A binding site on the side of a protein's helices poses a problem of fit. Nonpolar side chains must cover the exposed hydrocarbon without crowding it, while nearby polar groups need either water or a partner. The target here is a TPR1-like CTLH-containing domain-containing protein from Noccaea caerulescens, possibly a single domain of it, and the binder is a 64-residue minibinder. Every structure described is a model, and every gain, loss or lack of change is calculated rather than measured.

Target sequence: MDSMSADLMRGLETSLPNFYFDRERFGALLVSGDMIGAWNYLSEFTKFDSNYQSNLMFYLVCRQRYCNCLIEGNLPCAVAFLVLGKTGLNEIGLAETKKDFIDNDLQRLFSVHKKLLDARAEGYTVDLVPFANDTTNEMFQMMNHLVATNPDLLQKQKKDFSSQMRFI

Starting binder sequence: MESNNERLKKLAREIIEIAEKLRASGGGSPSSIKKPSKDPSTQRLEKKLDKLTEEALELFEELN

The predicted pose of the binder on its target:
Amino acid sequence: MDSMSADLMRGLETSLPNFYFDRERFGALLVSGDMIGAWNYLSEFTKFDSNYQSNLMFYLVCRQRYCNCLIEGNLPCAVAFLVLGKTGLNEIGLAETKKDFIDNDLQRLFSVHKKLLDARAEGYTVDLVPFANDTTNEMFQMMNHLVATNPDLLQKQKKDFSSQMRFI
Amino acid sequence: MESNNERLKKLAREIIEIAEKLRASGGGSPSSIKKPSKDPSTQRLEKKLDKLTEEALELFEELN
């Protein structure tokens, strides 16, 4: 391959916007609350059933959409994302310890969902600021660990070895 | 034959589609007071959304 062809191929690889997984870009999507964008970006590098870390990462995106629906009072969408989070577990033959974690996590979040339904029925309000802060912080901490350990993403992370990107 | 999990996933997708249609038509503000003269197609979507949401929650509880 002549030098022009080698340069063209190198340019095509580096010009593809999703050739390398950019942790800072993914983190910015999460910080901005763009969960659709986060799901789509992650999907360009891995699949929900590829490995343990990917499965949990896609679960966490769905989980945050569920929490955001609860915070916004969009209860129909909250039910949809609750169901999607739960049914994703039943399609993946991964370790039962992950399944127990997700089941327990969803039960805890659903207790807040039921508290909101009761508050609406009884005519009082619930302060959701602590819930929003806690769930968002939990997602960021878990995502930071999962991105750092996901074999599919490690193969595709930027090769600038002098720097390390971190979520918030 | 459709499993309960497949039924739940279909319900979730349909709920999201209808909720997005209603959000776009309603202007997106939760503080807006609903006007009494909503058109019939919006009312049909709202009723369908309520029914689908109830069905999805019932199936979710059965699977737990």

In the starting model, the binder's first helix lies along target P76, A80, F81, V83, L84 and T87, and its second meets target P76, V79, L82, V83, K86 and F110. Each step alters the current lead, initially the starting binder, and its replacements are carried forward only if the variant becomes the new lead. Position numbers always refer to the binder.

## Step 1

The replacements are L to M at position 49 and F to K at position 60. Binder L49 rests on target P76, while F60 lies among target L82, V83, K86 and F110. The variant is a poorer predicted binder, with no reliable placement on the target. Putting a positive charge among nonpolar groups and beside target K86 is a plausible cause, although the two replacements are not separated.

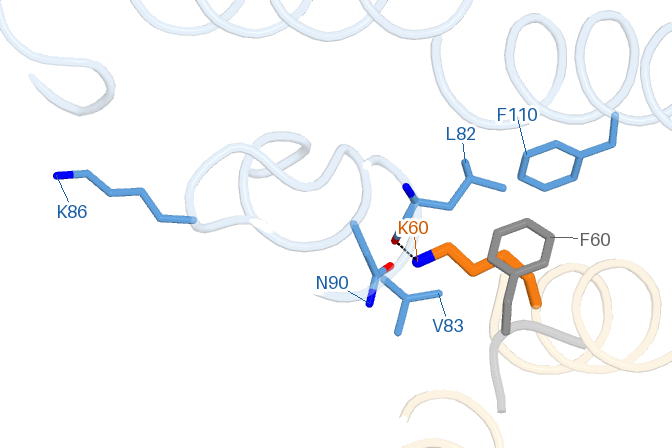
F to K at position 60 near target L82, V83, K86 and F110, with the old side chain gray, the new one orange and target residues blue. These views use one predicted model apiece and draw its polar contacts as dashes; the text goes by what most predictions agree on, which may be fewer bonds.

## Step 2

Next come R to L at position 13, which has no stable target contact, and I to L at position 16, which touches target A80 and F81. The pair is predicted to bind much more tightly and becomes the current lead. Binder L13 now meets target L84, and L16 adds target C77 to its earlier partners. Together they probably bury more nonpolar surface along the first helix.

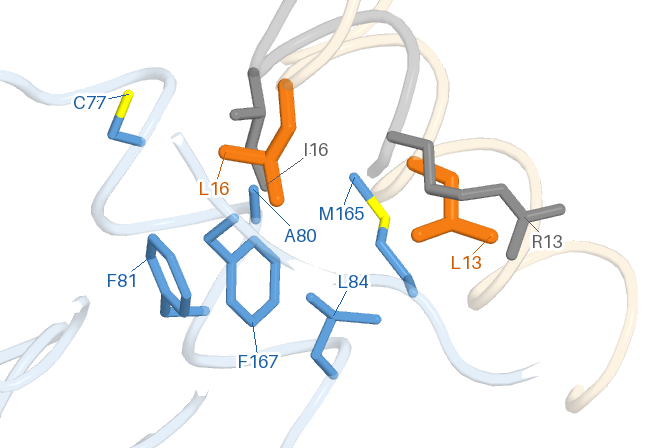
I to L at position 16 and R to L at position 13, with target C77, A80, F81 and L84.

## Step 3

This step combines L to F at position 13, I to D at 15, L to F at 16 and E to K at 61. The first three cover target L84, P76/A80 and C77/A80/F81, respectively; binder E61 touches target F110 and forms a salt bridge with K114. The calculation strongly disfavors the variant and cannot place it with confidence. A buried carboxylate, crowding by rings and charge repulsion could each contribute.

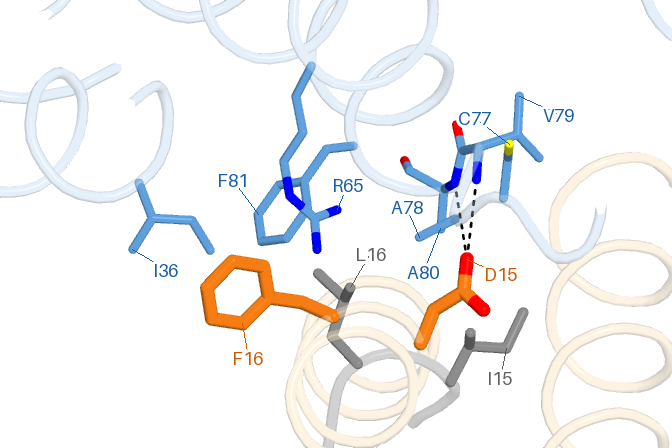
L to F at position 16 and I to D at position 15, with target C77, V79, A80 and F81.

## Step 4

The changes are L to I at position 8, against target V83 and T87, and L to V at position 57, against target V79, F110 and H113. They are expected to reduce affinity sharply, and no dependable complex emerges. Both new side chains branch next to the backbone, which may suit these helices less well, and valine also has a shorter reach.

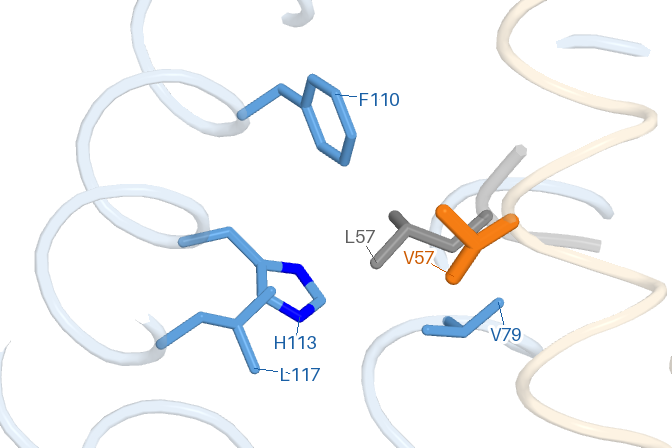
L to V at position 57, with target V79, F110, H113 and L117.

## Step 5

Here A to E at position 12 accompanies R to K at 23. Binder A12 sits against target A80, V83 and L84, whereas R23 has no lasting contact. The variant is a far poorer predicted binder, and its position is uncertain. Glutamate is the likelier cause, since it brings bulk and charge to a close nonpolar contact.

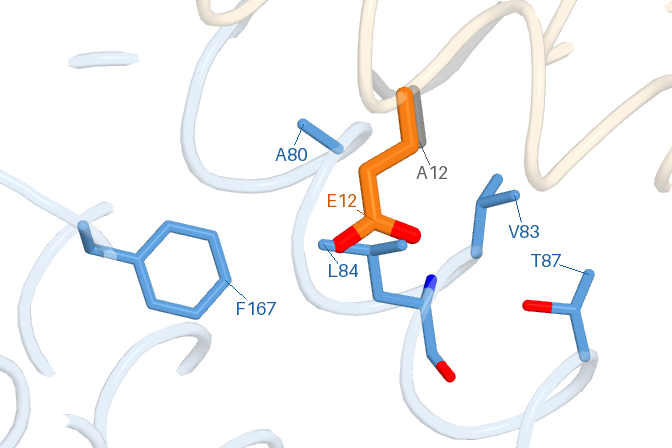
A to E at position 12, with the variant overlaid on the earlier design's pose near target A80, V83 and L84.

## Step 6

The replacements are K to V at position 9, E to M at 20, L to V at 57 and E to L at 61. Binder K9 and E61 form salt bridges with target E91 and K114, respectively, L57 touches target V79, F110 and H113, and E20 has no regular partner. The set is predicted to impair binding severely, leaving no trustworthy arrangement. Losing the charge pairs while shortening position 57 may be responsible.

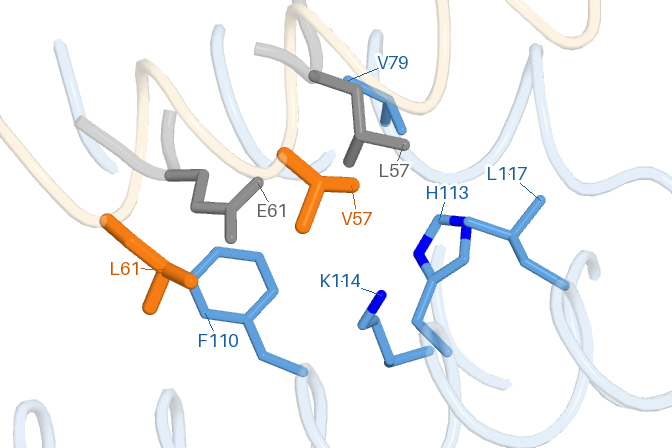
L to V at position 57 and E to L at position 61, with target V79, F110, H113 and K114.

## Step 7

This variant has I to A at position 15, E to V at 20, L to Y at 57 and F to V at 60. Binder I15 covers target P76 and A80, L57 and F60 flank target F110, and E20 lacks a stable contact. It is predicted to bind far more weakly, and the model does not settle on a binding mode. Shrinking two interface side chains while enlarging another probably spoils the fit.

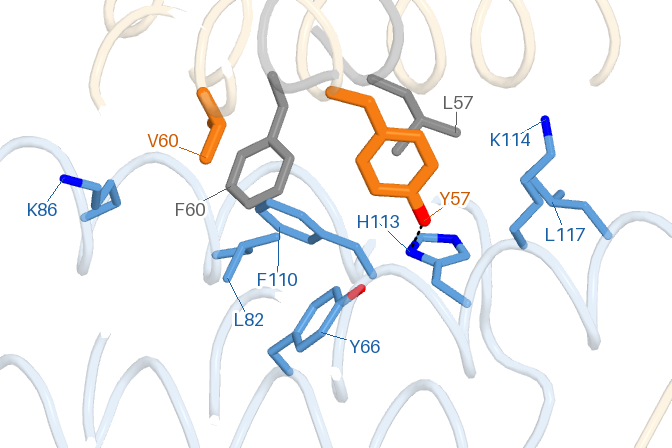
F to V at position 60 and L to Y at position 57, with target L82, K86, F110 and H113.

## Step 8

The step makes N to M at position 5, L to I at 8, K to Y at 9 and L to H at 57. The first three all touch target T87, with binder N5 hydrogen bonding to its backbone and K9 also pairing with target E91; binder L57 meets target V79, F110 and H113. The result is strongly disfavored by the calculation. With no credible complex to inspect, disruption around target T87 is only one possible explanation.

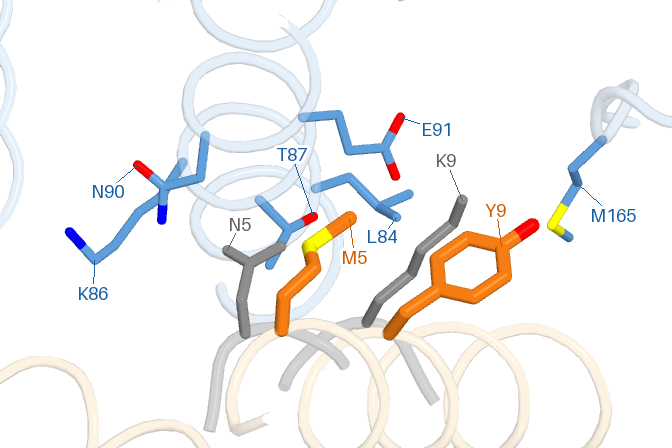
N to M at position 5 and K to Y at position 9, with the variant overlaid on the earlier design's pose near target K86, T87 and E91.

## Step 9

The replacements are L to I at position 8, L to Y at 13, E to M at 20 and L to T at 63. Binder L8 touches target V83 and T87, L13 covers target L84, E20 has no fixed partner, and L63 grazes target K86. A large reduction in affinity is expected. Binder I8 keeps its partners, M20 finds none, and T63 makes a backbone hydrogen bond to target K86. However, binder Y13 only brushes target L84 and A12 loses target V83, suggesting a less closely seated first helix.

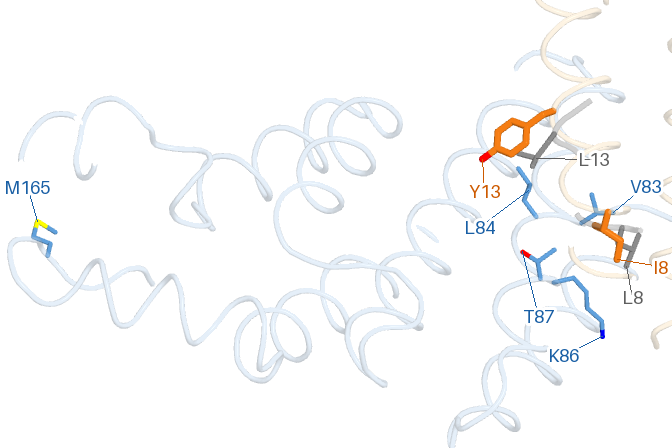
L to I at position 8 and L to Y at position 13, with target V83, L84 and T87.

## Step 10

Here N to A at position 5 is paired with T to I at 53. Binder N5 hydrogen bonds to the backbone of target T87, and T53 lies on target P76 and V79. The pair is predicted to impair binding greatly. Binder A5 only skims target T87 and E91, and I53 keeps the same partners, while L13 loses target L84 and L57 loses target H113. The larger isoleucine may displace the helices, though the shortened position 5 could also matter.

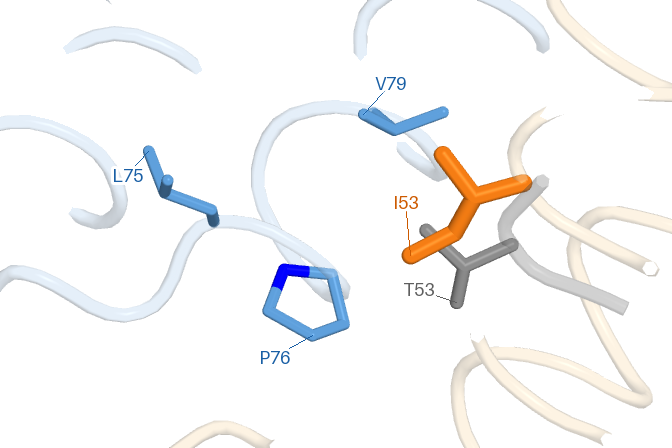
T to I at position 53, with target L75, P76 and V79.

## Step 11

The changes are N to L at position 5, which hydrogen bonds to target T87, and L to M at 13, which covers target L84. Predicted binding is essentially unchanged, and the current lead stays. Binder L5 still touches target T87, M13 reaches target L84 and M165, and K9 gains target G88; binder L57 and F60 lose target H113 and V83, respectively. The hydrogen bond thus appears dispensable in this combination.

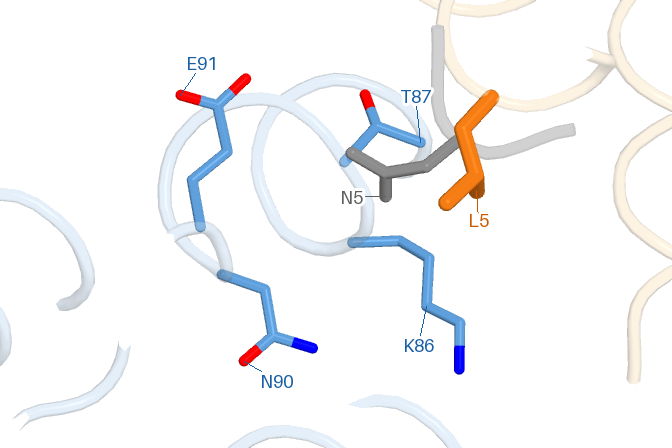
N to L at position 5, with target K86, T87, N90 and E91.

## Step 12

This step tests A to W at position 19, which lightly contacts target C77, and L to N at 57, which meets target V79, F110 and H113. The variant is predicted to bind more weakly. Binder W19 rests on target C77, and N57 keeps target V79 and hydrogen bonds to H113. Yet position 57 loses target F110 and binder T53 loses V79, so the new contacts may not repay the lost nonpolar cover.

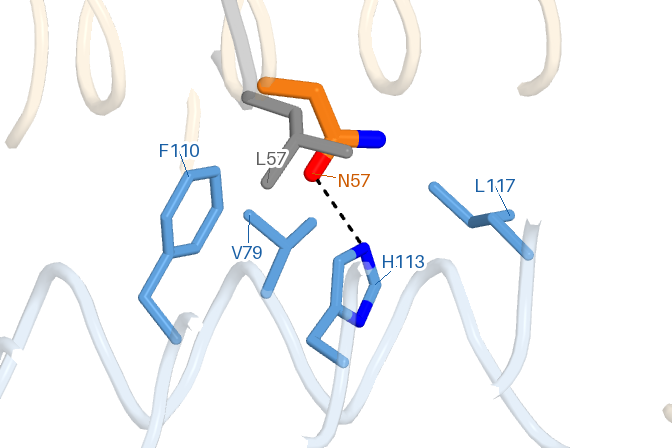
L to N at position 57, with target V79, F110, H113 and L117.

## Step 13

The replacements are L to V at position 49, A to S at 56, F to L at 60 and N to S at 64. Binder L49 touches target P76 and F60 meets target L82, V83, K86 and F110; binder A56 grazes target V79 and V83, and N64 grazes K86 and L106. The calculation rates the variant about level with the current lead, which is retained. Binder V49 and S56 make only light contact, and S64 meets target F110 as E61 leaves it. Binder L60 keeps all of phenylalanine's partners, suggesting that a ring is not required.

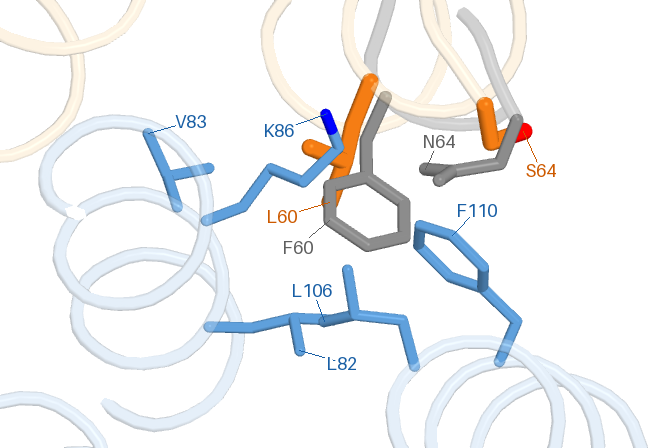
F to L at position 60 and N to S at position 64, with target L82, V83, K86, L106 and F110.

## Step 14

Neither S to Q at position 32, in the loop, nor K to A at 47, in the second helix, replaces a residue in steady contact with the target. Little change in affinity is expected, and the pair is not kept. The new side chains also stay clear of the target, which probably explains the neutral result.

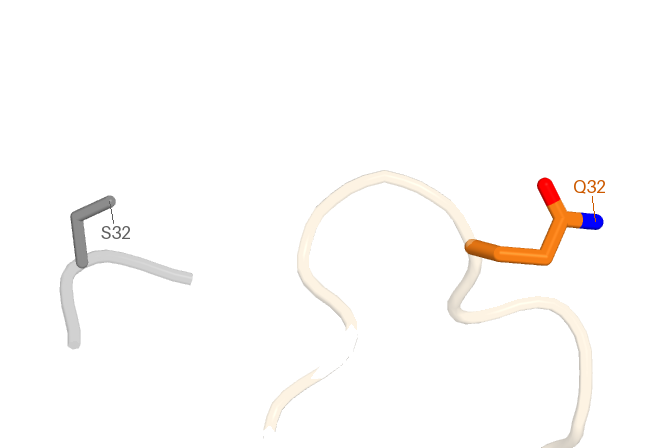
S to Q at position 32, with the old binder overlaid on the new pose and no target residue near enough to draw.

## Step 15

Here A to T at position 12, facing target A80, V83 and L84, comes with N to Q at 64, which brushes target K86 and L106. The variant is a much poorer predicted binder and cannot be placed reliably. As with glutamate in step 5, the larger side chain at position 12 may lack room.

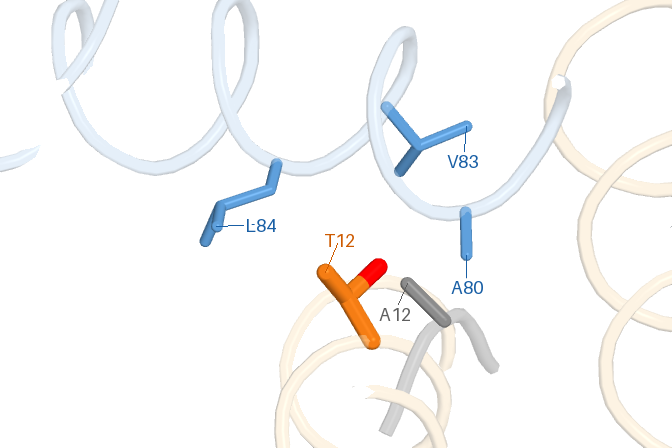
A to T at position 12, with target A80, V83 and L84.

## Step 16

The step combines L to R at position 8, against target V83 and T87, with L to M at 49, against target P76. It is expected to reduce affinity substantially. Binder M49 keeps its partner and N5 gains target E91, but R8 makes only glancing contact. Binder L57, F60 and E61 lose target H113, V83 and F110, respectively. Arginine probably covers this largely nonpolar spot less well than leucine does.

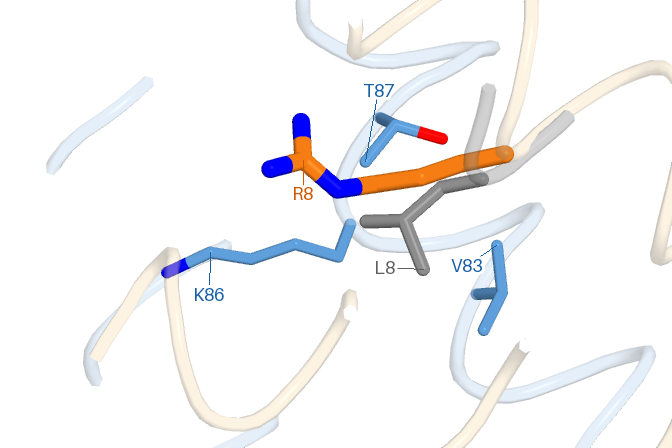
L to R at position 8, with target V83, K86 and T87.

## Step 17

The replacements are A to V at position 12, set against target A80, V83 and L84, and L to F at 63, at the fringe of target K86. The calculation heavily disfavors them and gives no convincing complex. Valine is nonpolar, so the pattern at position 12 points to size rather than polarity alone, although each variant there carries another replacement.

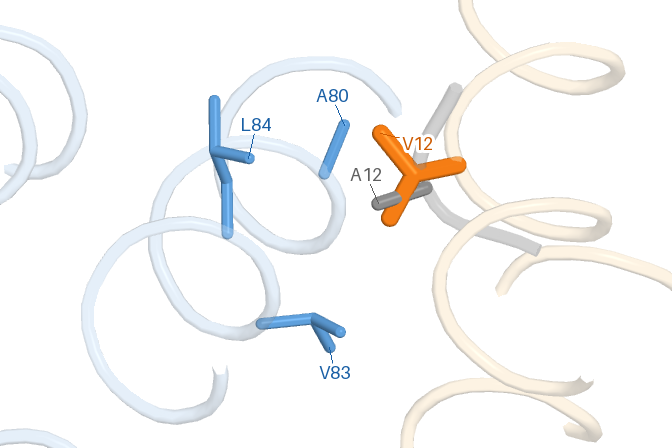
A to V at position 12, with target A80, V83 and L84.

## Step 18

This variant has N to Q at position 5, which hydrogen bonds to target T87, and L to F at 8, which touches target V83 and T87. It is predicted to bind much more weakly. Binder Q5 touches target T87 without the hydrogen bond, and F8 extends to target L82 and K86. The binder shifts: A12 and L13 lose target L84, and I15 trades target A80 for V79. The ring may gain its own contacts by levering the helix away from others.

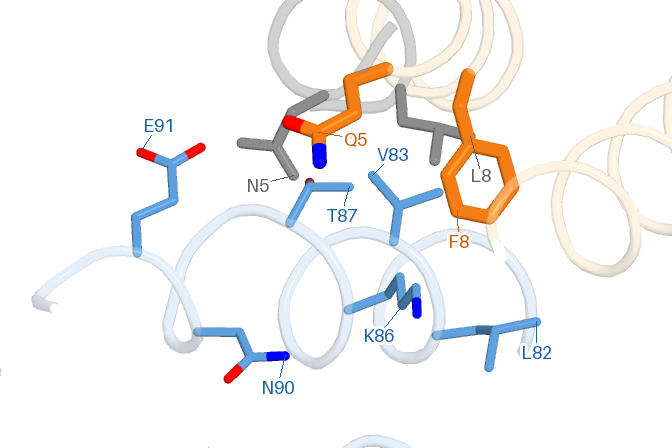
L to F at position 8 and N to Q at position 5, with target L82, V83, K86 and T87.

## Step 19

The replacements are E to Q at position 6, A to G at 12, L to Q at 49 and L to V at 52. Binder A12 meets target A80, V83 and L84, L49 touches target P76, and E6 and L52 have no stable partners. The set is predicted to improve binding and becomes the current lead. Binder G12 only grazes the same target residues, Q49 still rests on target P76, and Q6 and V52 gain no partners. Glycine may relieve crowding, consistent with the larger residues tried there, but the contacts do not explain the gain and no replacement is isolated.

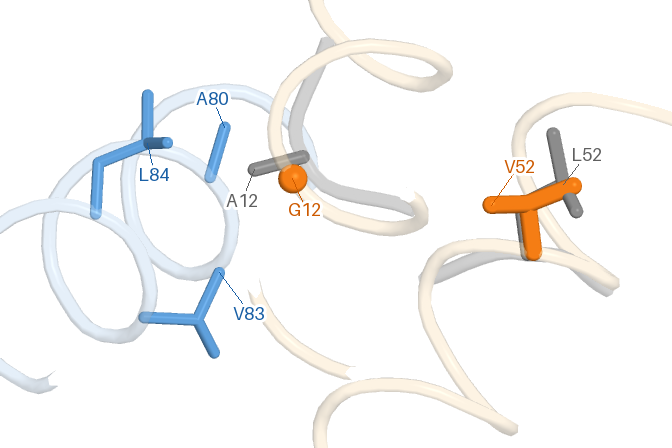
A to G at position 12 and L to V at position 52, with target A80, V83 and L84.

## The final design

The best design overall carries the replacements from steps 2 and 19. It is a far better predicted binder than the start, and its interface is modelled with confidence.

Final binder sequence: MESNNQRLKKLGLEILEIAEKLRASGGGSPSSIKKPSKDPSTQRLEKKQDKVTEEALELFEELN

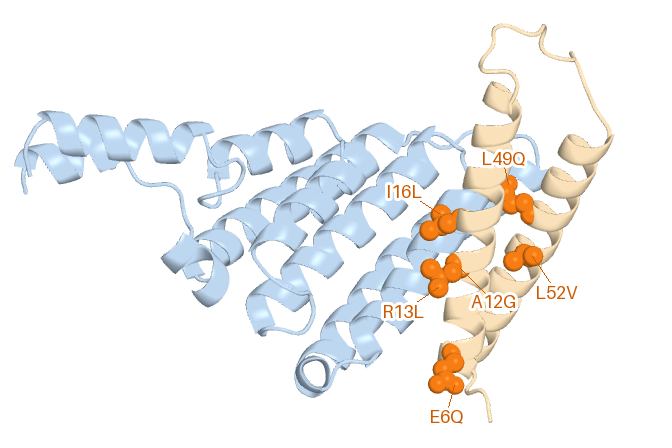
The final complex, with the target pale blue, the binder pale orange and side chains that differ from the start as orange spheres.

The predictions favor two helices presenting mostly nonpolar side chains of closely matched size, although single positions are judged only from combined replacements. On the first helix, they favor leucine at position 8 against target V83 and T87, leucine or methionine at 13 against L84, and isoleucine at 15 and leucine at 16 around A80. Position 12 is best kept to glycine or alanine, and binder K9 supplies a salt bridge to target E91.

On the second helix, the predictions favor threonine at position 53 against target P76 and V79, leucine at 57 against V79 and F110, and phenylalanine or leucine at 60 among L82, V83, K86 and F110. Position 49 accepts polar glutamine beside target P76. The features to avoid are extra bulk at position 12, charges at 8, 12, 15 or 60, aromatic rings at 8, 13 or 16, and giving up leucine at 57.